# A nanobody against a Sulfurovum dehydratase

The surface this nanobody covers takes in strands near the target's N-terminus, the end of a neighboring helix and the loops beside them. The target is 3-hydroxyacyl-ACP dehydratase from an unclassified Sulfurovum, possibly just one domain of it. All structures and binding effects here are model predictions, and experiments might show something different.

Target sequence: MKHLTKGLYTVRVIDESSWEVRLTDETHPIFKAHFESNPLLPAFLQIDILGELLGKNLQKISRSKFKLPILPNDLVLYRVVKKVDSDYSVKIFKDGKVASEIKVVYA

Starting nanobody (VHH): QVQLVESGGGLVQAGGSLRLSCAASGSSLSNYNTGWYRQAPGKQRELVAAILTNGLISYADSVKGRFTLSRDNAKNTVYLQMNSLKPEDTAVYYCNVKGRDDYWGQGTQVTVSS

This is the structural model for those sequences.
Amino acid sequence: MKHLTKGLYTVRVIDESSWEVRLTDETHPIFKAHFESNPLLPAFLQIDILGELLGKNLQKISRSKFKLPILPNDLVLYRVVKKVDSDYSVKIFKDGKVASEIKVVYA
Amino acid sequence: QVQLVESGGGLVQAGGSLRLSCAASGSSLSNYNTGWYRQAPGKQRELVAAILTNGLISYADSVKGRFTLSRDNAKNTVYLQMNSLKPEDTAVYYCNVKGRDDYWGQGTQVTVSS
Repeated sequence: MKHLTKGLYTVRVIDESSWEVRLTDETHPIFKAHFESNPLLPAFLQIDILGELLGKNLQKISRSKFKLPILPNDLVLYRVVKKVDSDYSVKIFKDGKVASEIKVVYA
Repeated sequence: QVQLVESGGGLVQAGGSLRLSCAASGSSLSNYNTGWYRQAPGKQRELVAAILTNGLISYADSVKGRFTLSRDNAKNTVYLQMNSLKPEDTAVYYCNVKGRDDYWGQGTQVTVSS
């Protein structure tokens, strides 16, 4: 099984809880596999990227809310906004606005 | 449990170079997001460079182009090559891995004189 995030993004690590993620262009298989009229980053890949940024195996997604589409070439900010034990609340920002809210639990 | 030992720090003149090493035991570094952080007196600890398990590498803007992060899997060691050193690079440098828990080394002092 191929890693769907391979070549999908580059990262700038800001600190222990914040990352800038630049999505690749629309020629990536993920964006090409979706219809050209609506090439967006699927929700499960937003979460897969989060696991890679944190370096953790995700156990459970307890809540997710997707407010704005994340598109090819977008620059987004992943930020852990709350951590209680192994529970993380994460927001993804696009142009200063919340694009996604994700609550996860790690093992 | 992961143990991390930093080495390679010291006193160097501005414009000089140092190479920091972080040797790990207890687990393979290739399975962890690994990074270098630094803390100068009176300042908060800041990220210097990081490498993710998927191979992506990130540098702080203040060191980009001067510092190079590399990993030697055979030696289970991460290196930070620091070139064109400036007095503002003076700090204690810490190696860090991120997994179920975060592990930190004890730190190695880098002092850059003008």

Numbering runs sequentially along each chain and follows no antibody scheme. Each step alters the binder and is compared with the incumbent, the best design so far.

## CDR2 and CDR3 against the helix and strands

Step 1 makes L52R and S58T, and the calculation strongly disfavors the pair. In the starting design, binder L52 rests against target L53, while binder S58 lies along target R12 and V13 and hydrogen-bonds to the V13 backbone. The variant cannot be placed with confidence. A charge beside a leucine is a plausible problem, though threonine's extra methyl could also contribute.

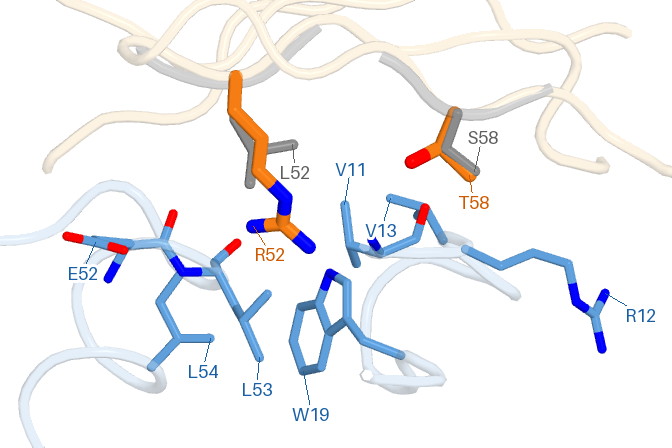
L52R and S58T, overlaid on the earlier pose near target R12, V13 and L53, with old side chains gray, new ones orange and target residues blue. In every panel, a dashed line is a polar contact in that particular model; a bond that most other predictions lack is treated as absent in the text.

In step 2, G99T and R100N are predicted to impair binding severely. The backbone of binder G99 hydrogen-bonds to target K56, which threonine only grazes. Binder N100 gains its own bond to K56 but gives up the arginine's contact with target A107, and binder Y37 leaves target E16. Glycine may permit a loop shape that a branched residue resists.

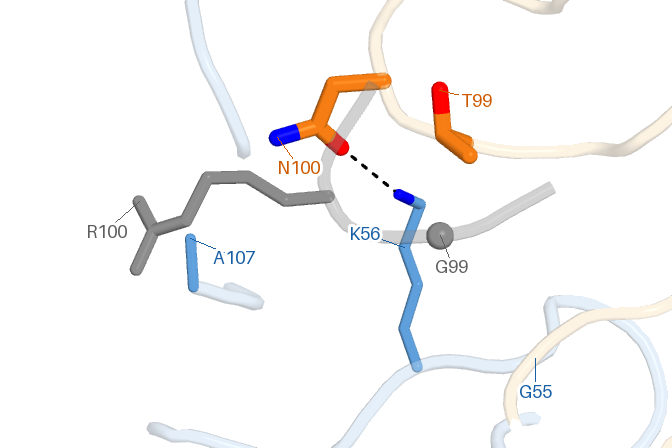
G99T and R100N beside target G55, K56 and A107.

Step 3, S58G with Y59L, is predicted to improve binding and becomes the incumbent. Glycine gives up the serine's hydrogen bond and barely reaches the target. However, binder position 59, previously without a steady contact, now forms a backbone-to-backbone hydrogen bond with target V13. Binder L47 also meets target E16, and binder D61 meets target R12. Removing the serine side chain may let the two backbones settle together.

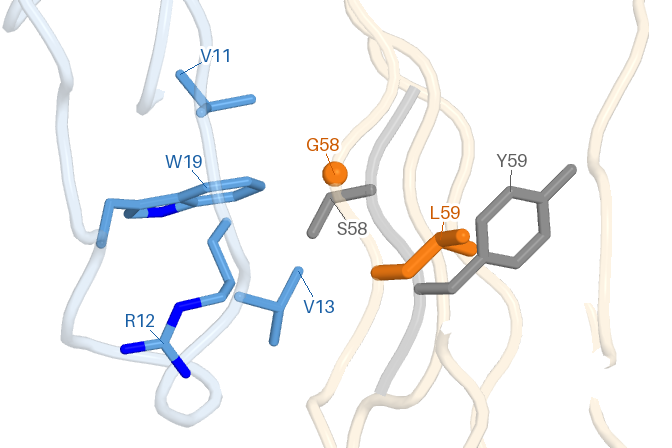
S58G and Y59L along target V11, R12, V13 and W19.

A50Y and N54H, in step 4, are strongly disfavored by the calculation. Binder A50 sits against target W19, and binder N54 hydrogen-bonds to target Y9 and E52. No reliable pose emerges with the replacements. Tyrosine may be too large for the space beside the tryptophan, or histidine may miss the asparagine's partners.

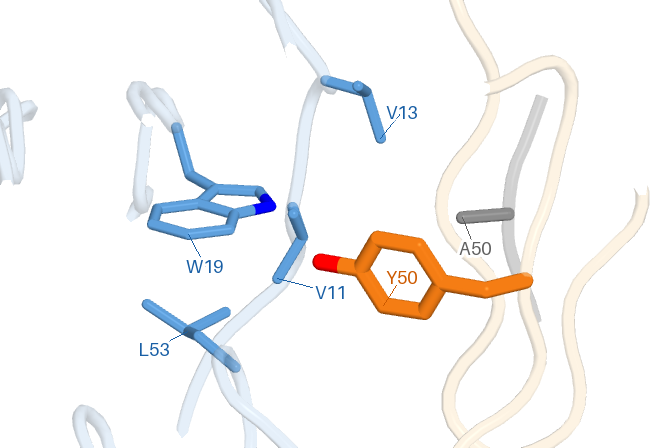
A50Y among target V11, V13, W19 and L53.

## CDR1 and CDR2 around the helix end

Step 5 combines N33R with L59I and is predicted to diminish binding. Binder N33 hydrogen-bonds to the backbone of target E52 and L53, whereas arginine keeps the L53 bond and lies against target G55. Binder I59 retains the backbone link to target V13. Binder L47 shifts from target E16 to W19, and binder L52 gains contact with target E52. These exchanges offer no clear explanation for the loss.

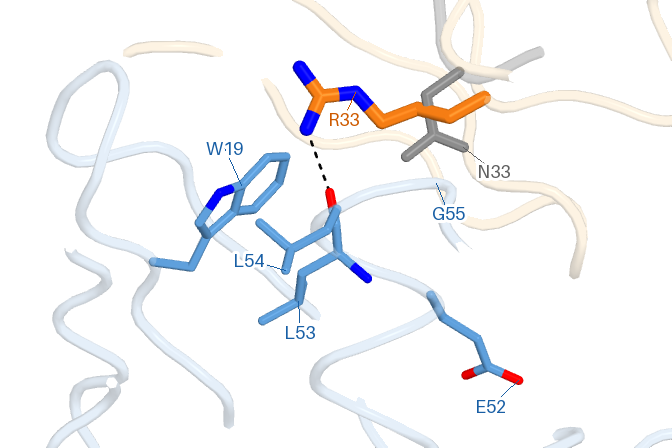
N33R near target W19, E52, L53 and G55.

For step 6, L56N and L59Y, the predicted effect is highly deleterious. Binder L56 had covered target Y9, with binder L59 bonded to the target V13 backbone, and the variant has no dependable placement. Putting a polar amide against the aromatic ring may sacrifice useful hydrophobic contact, though the tyrosine's part is not isolated.

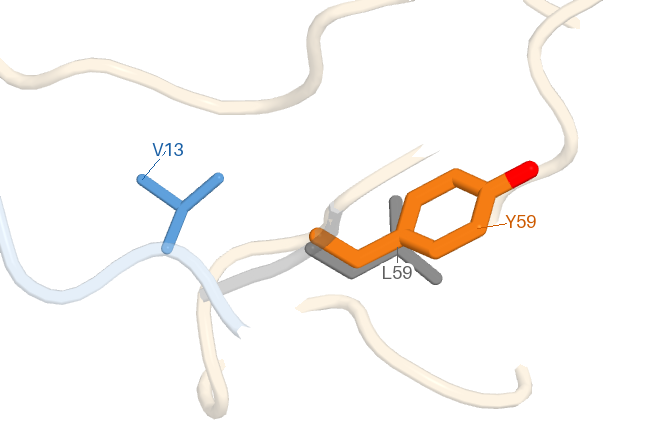
L59Y beside target V13.

Step 7 pairs N33R with A50V, is predicted to boost binding, and is carried forward. Binder R33 again bonds to the target L53 backbone and touches G55, while binder V50 keeps the alanine's contact with target W19. Binder Y37 gains a hydrogen bond to target E16, binder L47 moves from E16 to W19, and binder L52 reaches target Y9. Since N33R also appears in step 5, the difference lies in having valine at 50, keeping leucine at 59, or both. Valine plausibly fills the space beside W19 better than alanine.

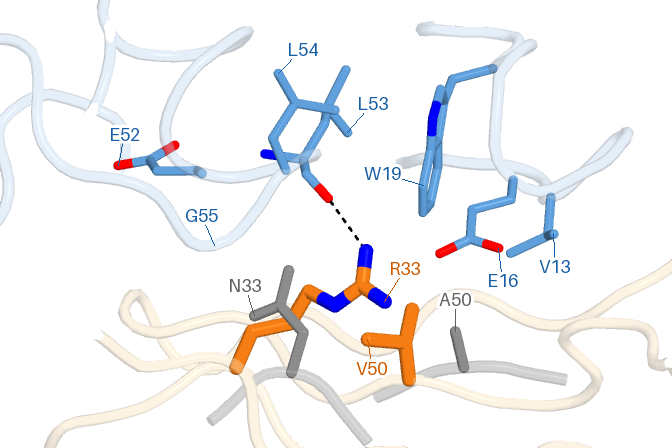
N33R and A50V with target E16, W19, L53 and G55.

The calculation disfavors step 8, V50I with L59N. Binder I50 contacts target V13 in place of W19, while binder N59 preserves the backbone bond to V13. Even one more carbon at position 50 may spoil the fit against the tryptophan, but the polar side chain at 59 could share the cost.

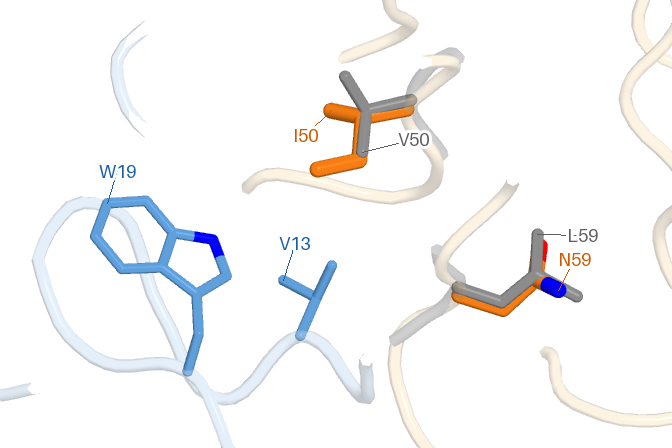
V50I and L59N near target V13 and W19.

Step 9 introduces R33P and L52M, which are predicted to impair binding greatly. The incumbent holds the helix end with binder R33 and nestles binder L52 among target Y9, E52 and L53. The variant's position is uncertain. Proline cannot donate the arginine's hydrogen bond, and methionine, although hydrophobic, lacks leucine's branched shape.

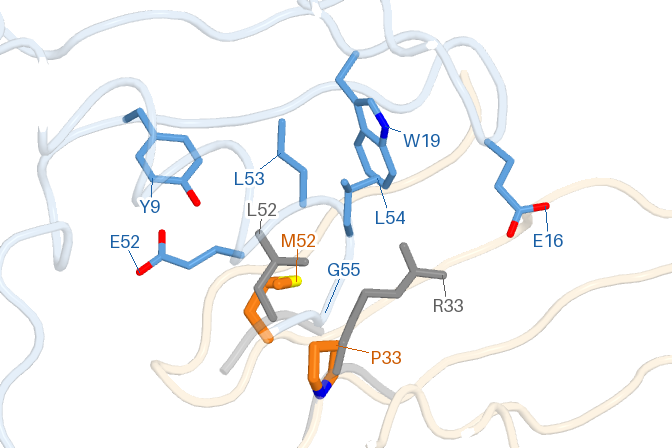
R33P and L52M, overlaid on the earlier pose near target Y9, E52, L53 and G55.

L52R returns in step 10, now with L59I, and is again predicted to be very deleterious. No credible pose remains to show the contacts of binder 52 with target Y9, E52 and L53, or of binder 59 with target V13. Isoleucine at 59 allows a defined complex in step 5, so suspicion falls mainly on the arginine.

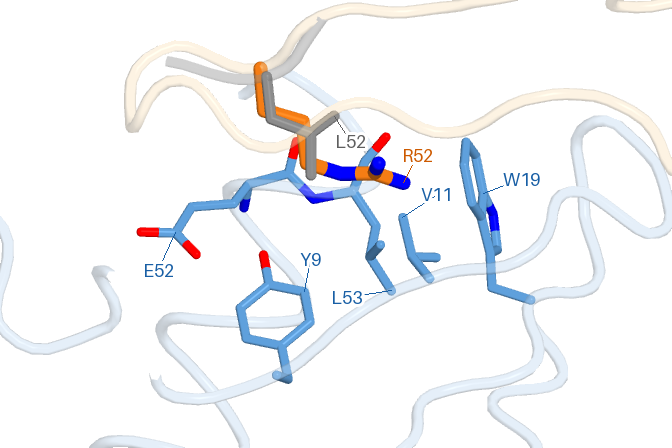
L52R, overlaid on the earlier pose among target Y9, W19, E52 and L53.

## The charged side of the interface

Step 11, R33S with D102P, is predicted to diminish binding sharply, and the binder cannot be located reliably. Serine is probably too short to reproduce the contacts of binder R33 with target L53 and G55. Proline removes the charge that lets binder D102 form a salt bridge with target K56, and it also constrains CDR3. Either change could be responsible.

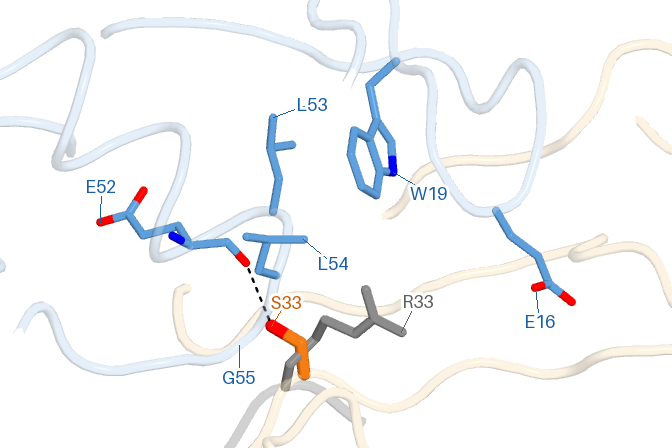
R33S near target E16, L53 and G55.

The calculation strongly disfavors L52K and L59W in step 12. Again there is no trustworthy arrangement to compare with the incumbent's contacts at target Y9, E52, L53 and V13. Lysine might seem a partner for target E52, but like arginine it would bring a charge against Y9 and L53. The bulky tryptophan may add to the difficulty.

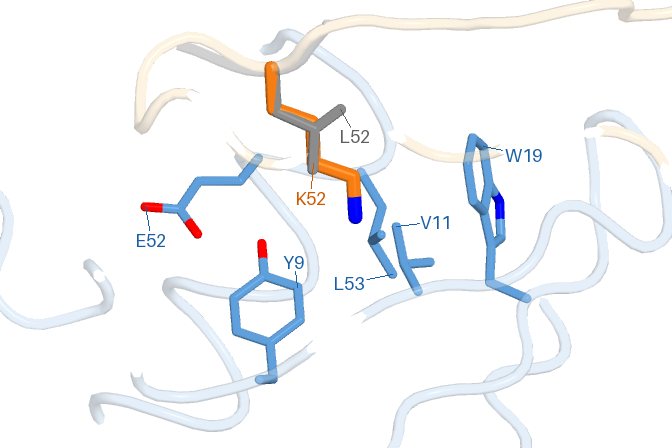
L52K, overlaid on the earlier pose among target Y9, W19, E52 and L53.

In step 13, R100Q and D102Y are predicted to impair binding substantially. Binder R100 only brushes target K56, and the glutamine gains a bond to it through its backbone. Binder Y102 hydrogen-bonds to target E16, but the aspartate's salt bridge with K56 is gone, and binder K98 now lies close to that positive lysine. The new hydrogen bonds apparently do not make up for the poorer charge balance.

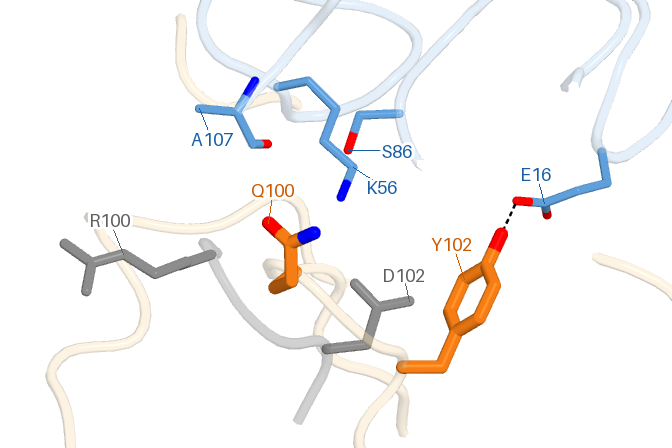
R100Q and D102Y with target E16, K56 and A107.

Step 14 brings R33Q and L59Y, with a large predicted deleterious effect. Binder Q33 keeps the contacts with target L53 and G55 and adds a bond to the E52 backbone, while binder Y59 stays linked to target V13. Elsewhere, binder R45 gains a salt bridge to target E16, but hydrogen bonds disappear between binder Y37 and target E16 and between binder N54 and target T5. Arginine's length or charge may help position the wider interface.

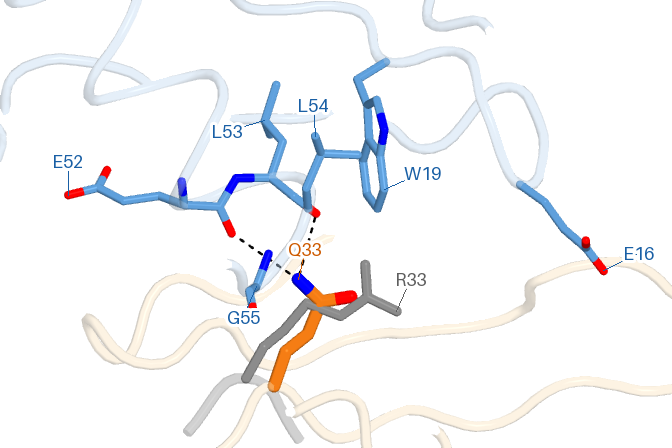
R33Q near target E16, E52, L53 and G55.

## CDR2 and the target's N-terminal region

Step 15 makes L56V and L59Y, is predicted to be beneficial, and supplies the new incumbent. Binder L56 had touched target Y9, T10 and V11, and valine keeps Y9 and V11. Binder Y59, the starting residue restored, retains the backbone bond to target V13. The contacts do not explain the gain, although valine's preference for strand conformations might help. This tolerance of Y59 suggests that L56N and R33Q are the main liabilities in steps 6 and 14.

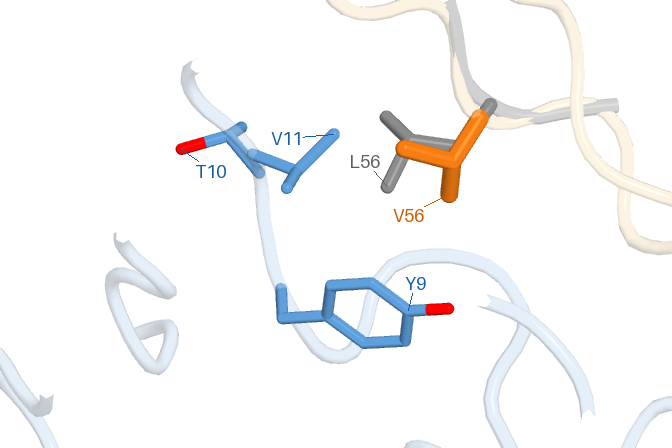
L56V against target Y9, T10 and V11.

N54D and Y59D, in step 16, are predicted to diminish binding greatly. Binder N54 hydrogen-bonds to target T5, Y9 and E52. Aspartate keeps the T5 and Y9 bonds but cannot donate one to E52, and instead sets a negative charge beside it. Binder D59 maintains the backbone bond to target V13, while binder K98 loses a salt bridge to target E16. Repulsion at position 54 is the likeliest explanation, though it is not tested alone.

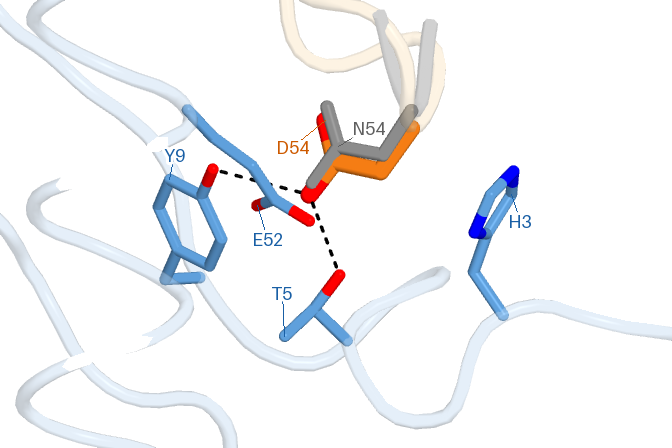
N54D near target H3, T5, Y9 and E52.

Step 17, R33I with L52E, is heavily disfavored by the calculation and yields no convincing pose. In the incumbent, binder R33 forms a salt bridge with target E16 as well as its bond to the L53 backbone, and an isoleucine side chain can supply neither. Glutamate at binder 52 would replace the leucine's packing with a negative charge next to target E52.

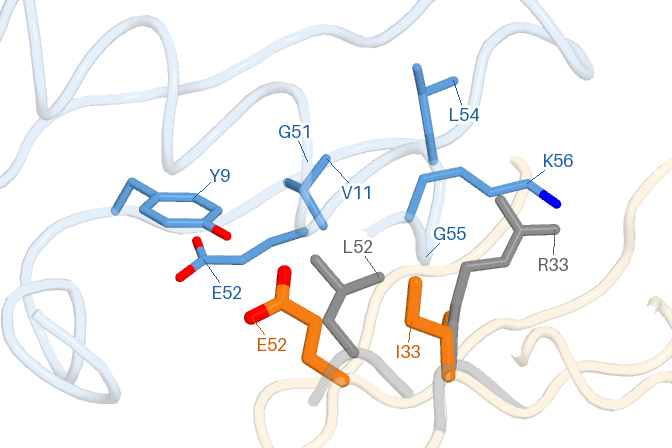
R33I and L52E, overlaid on the earlier pose near target Y9, E52, G55 and K56.

## The whole interface

The best design is the one from step 15, which differs from the start by N33R, A50V, L56V and S58G. Its interface is modelled with confidence, and it is strongly favored over the starting nanobody by the calculation.

Final nanobody: QVQLVESGGGLVQAGGSLRLSCAASGSSLSNYRTGWYRQAPGKQRELVAVILTNGVIGYADSVKGRFTLSRDNAKNTVYLQMNSLKPEDTAVYYCNVKGRDDYWGQGTQVTVSS

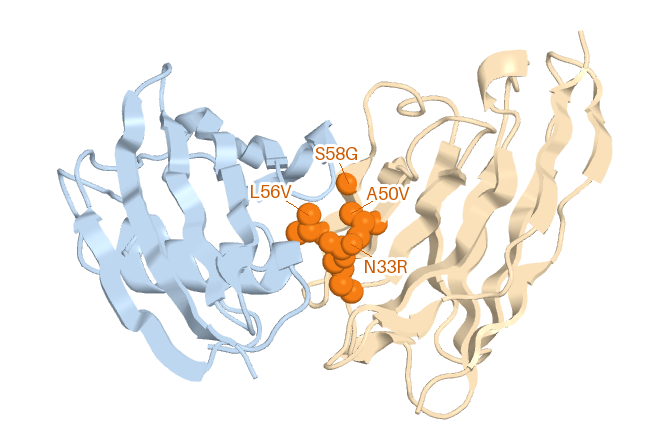
The final complex, with the target pale blue, the binder pale orange and side chains that differ from the start as orange spheres.

The predictions favor closely fitted hydrophobic side chains at the center: binder L47 against target V13 and W19, binder V50 against W19, binder L52 among target Y9, E52 and L53, and binder V56 on target Y9 and V11. Along the strand, they favor glycine at binder 58 with a backbone bond from binder 59 to target V13. That bond survives several side chains and does not by itself ensure a good outcome.

Around this center, the preferred residues are polar partners matched to the target. Binder R33 bonds to the helix end and joins binder Y37 and K98 at target E16, while neutral binder N54 links target T5, Y9 and E52. Binder D61 pairs with target R12, the backbone of binder G99 holds target K56, and an acid at binder 102 appears worth keeping.

Because the changes come in pairs, individual preferences remain inferences. On that footing, the predictions argue against replacing binder L52, especially with a charged residue, and against giving up R33 or G99, going larger than valine at 50, putting an acid at 54 or placing a polar side chain at 56.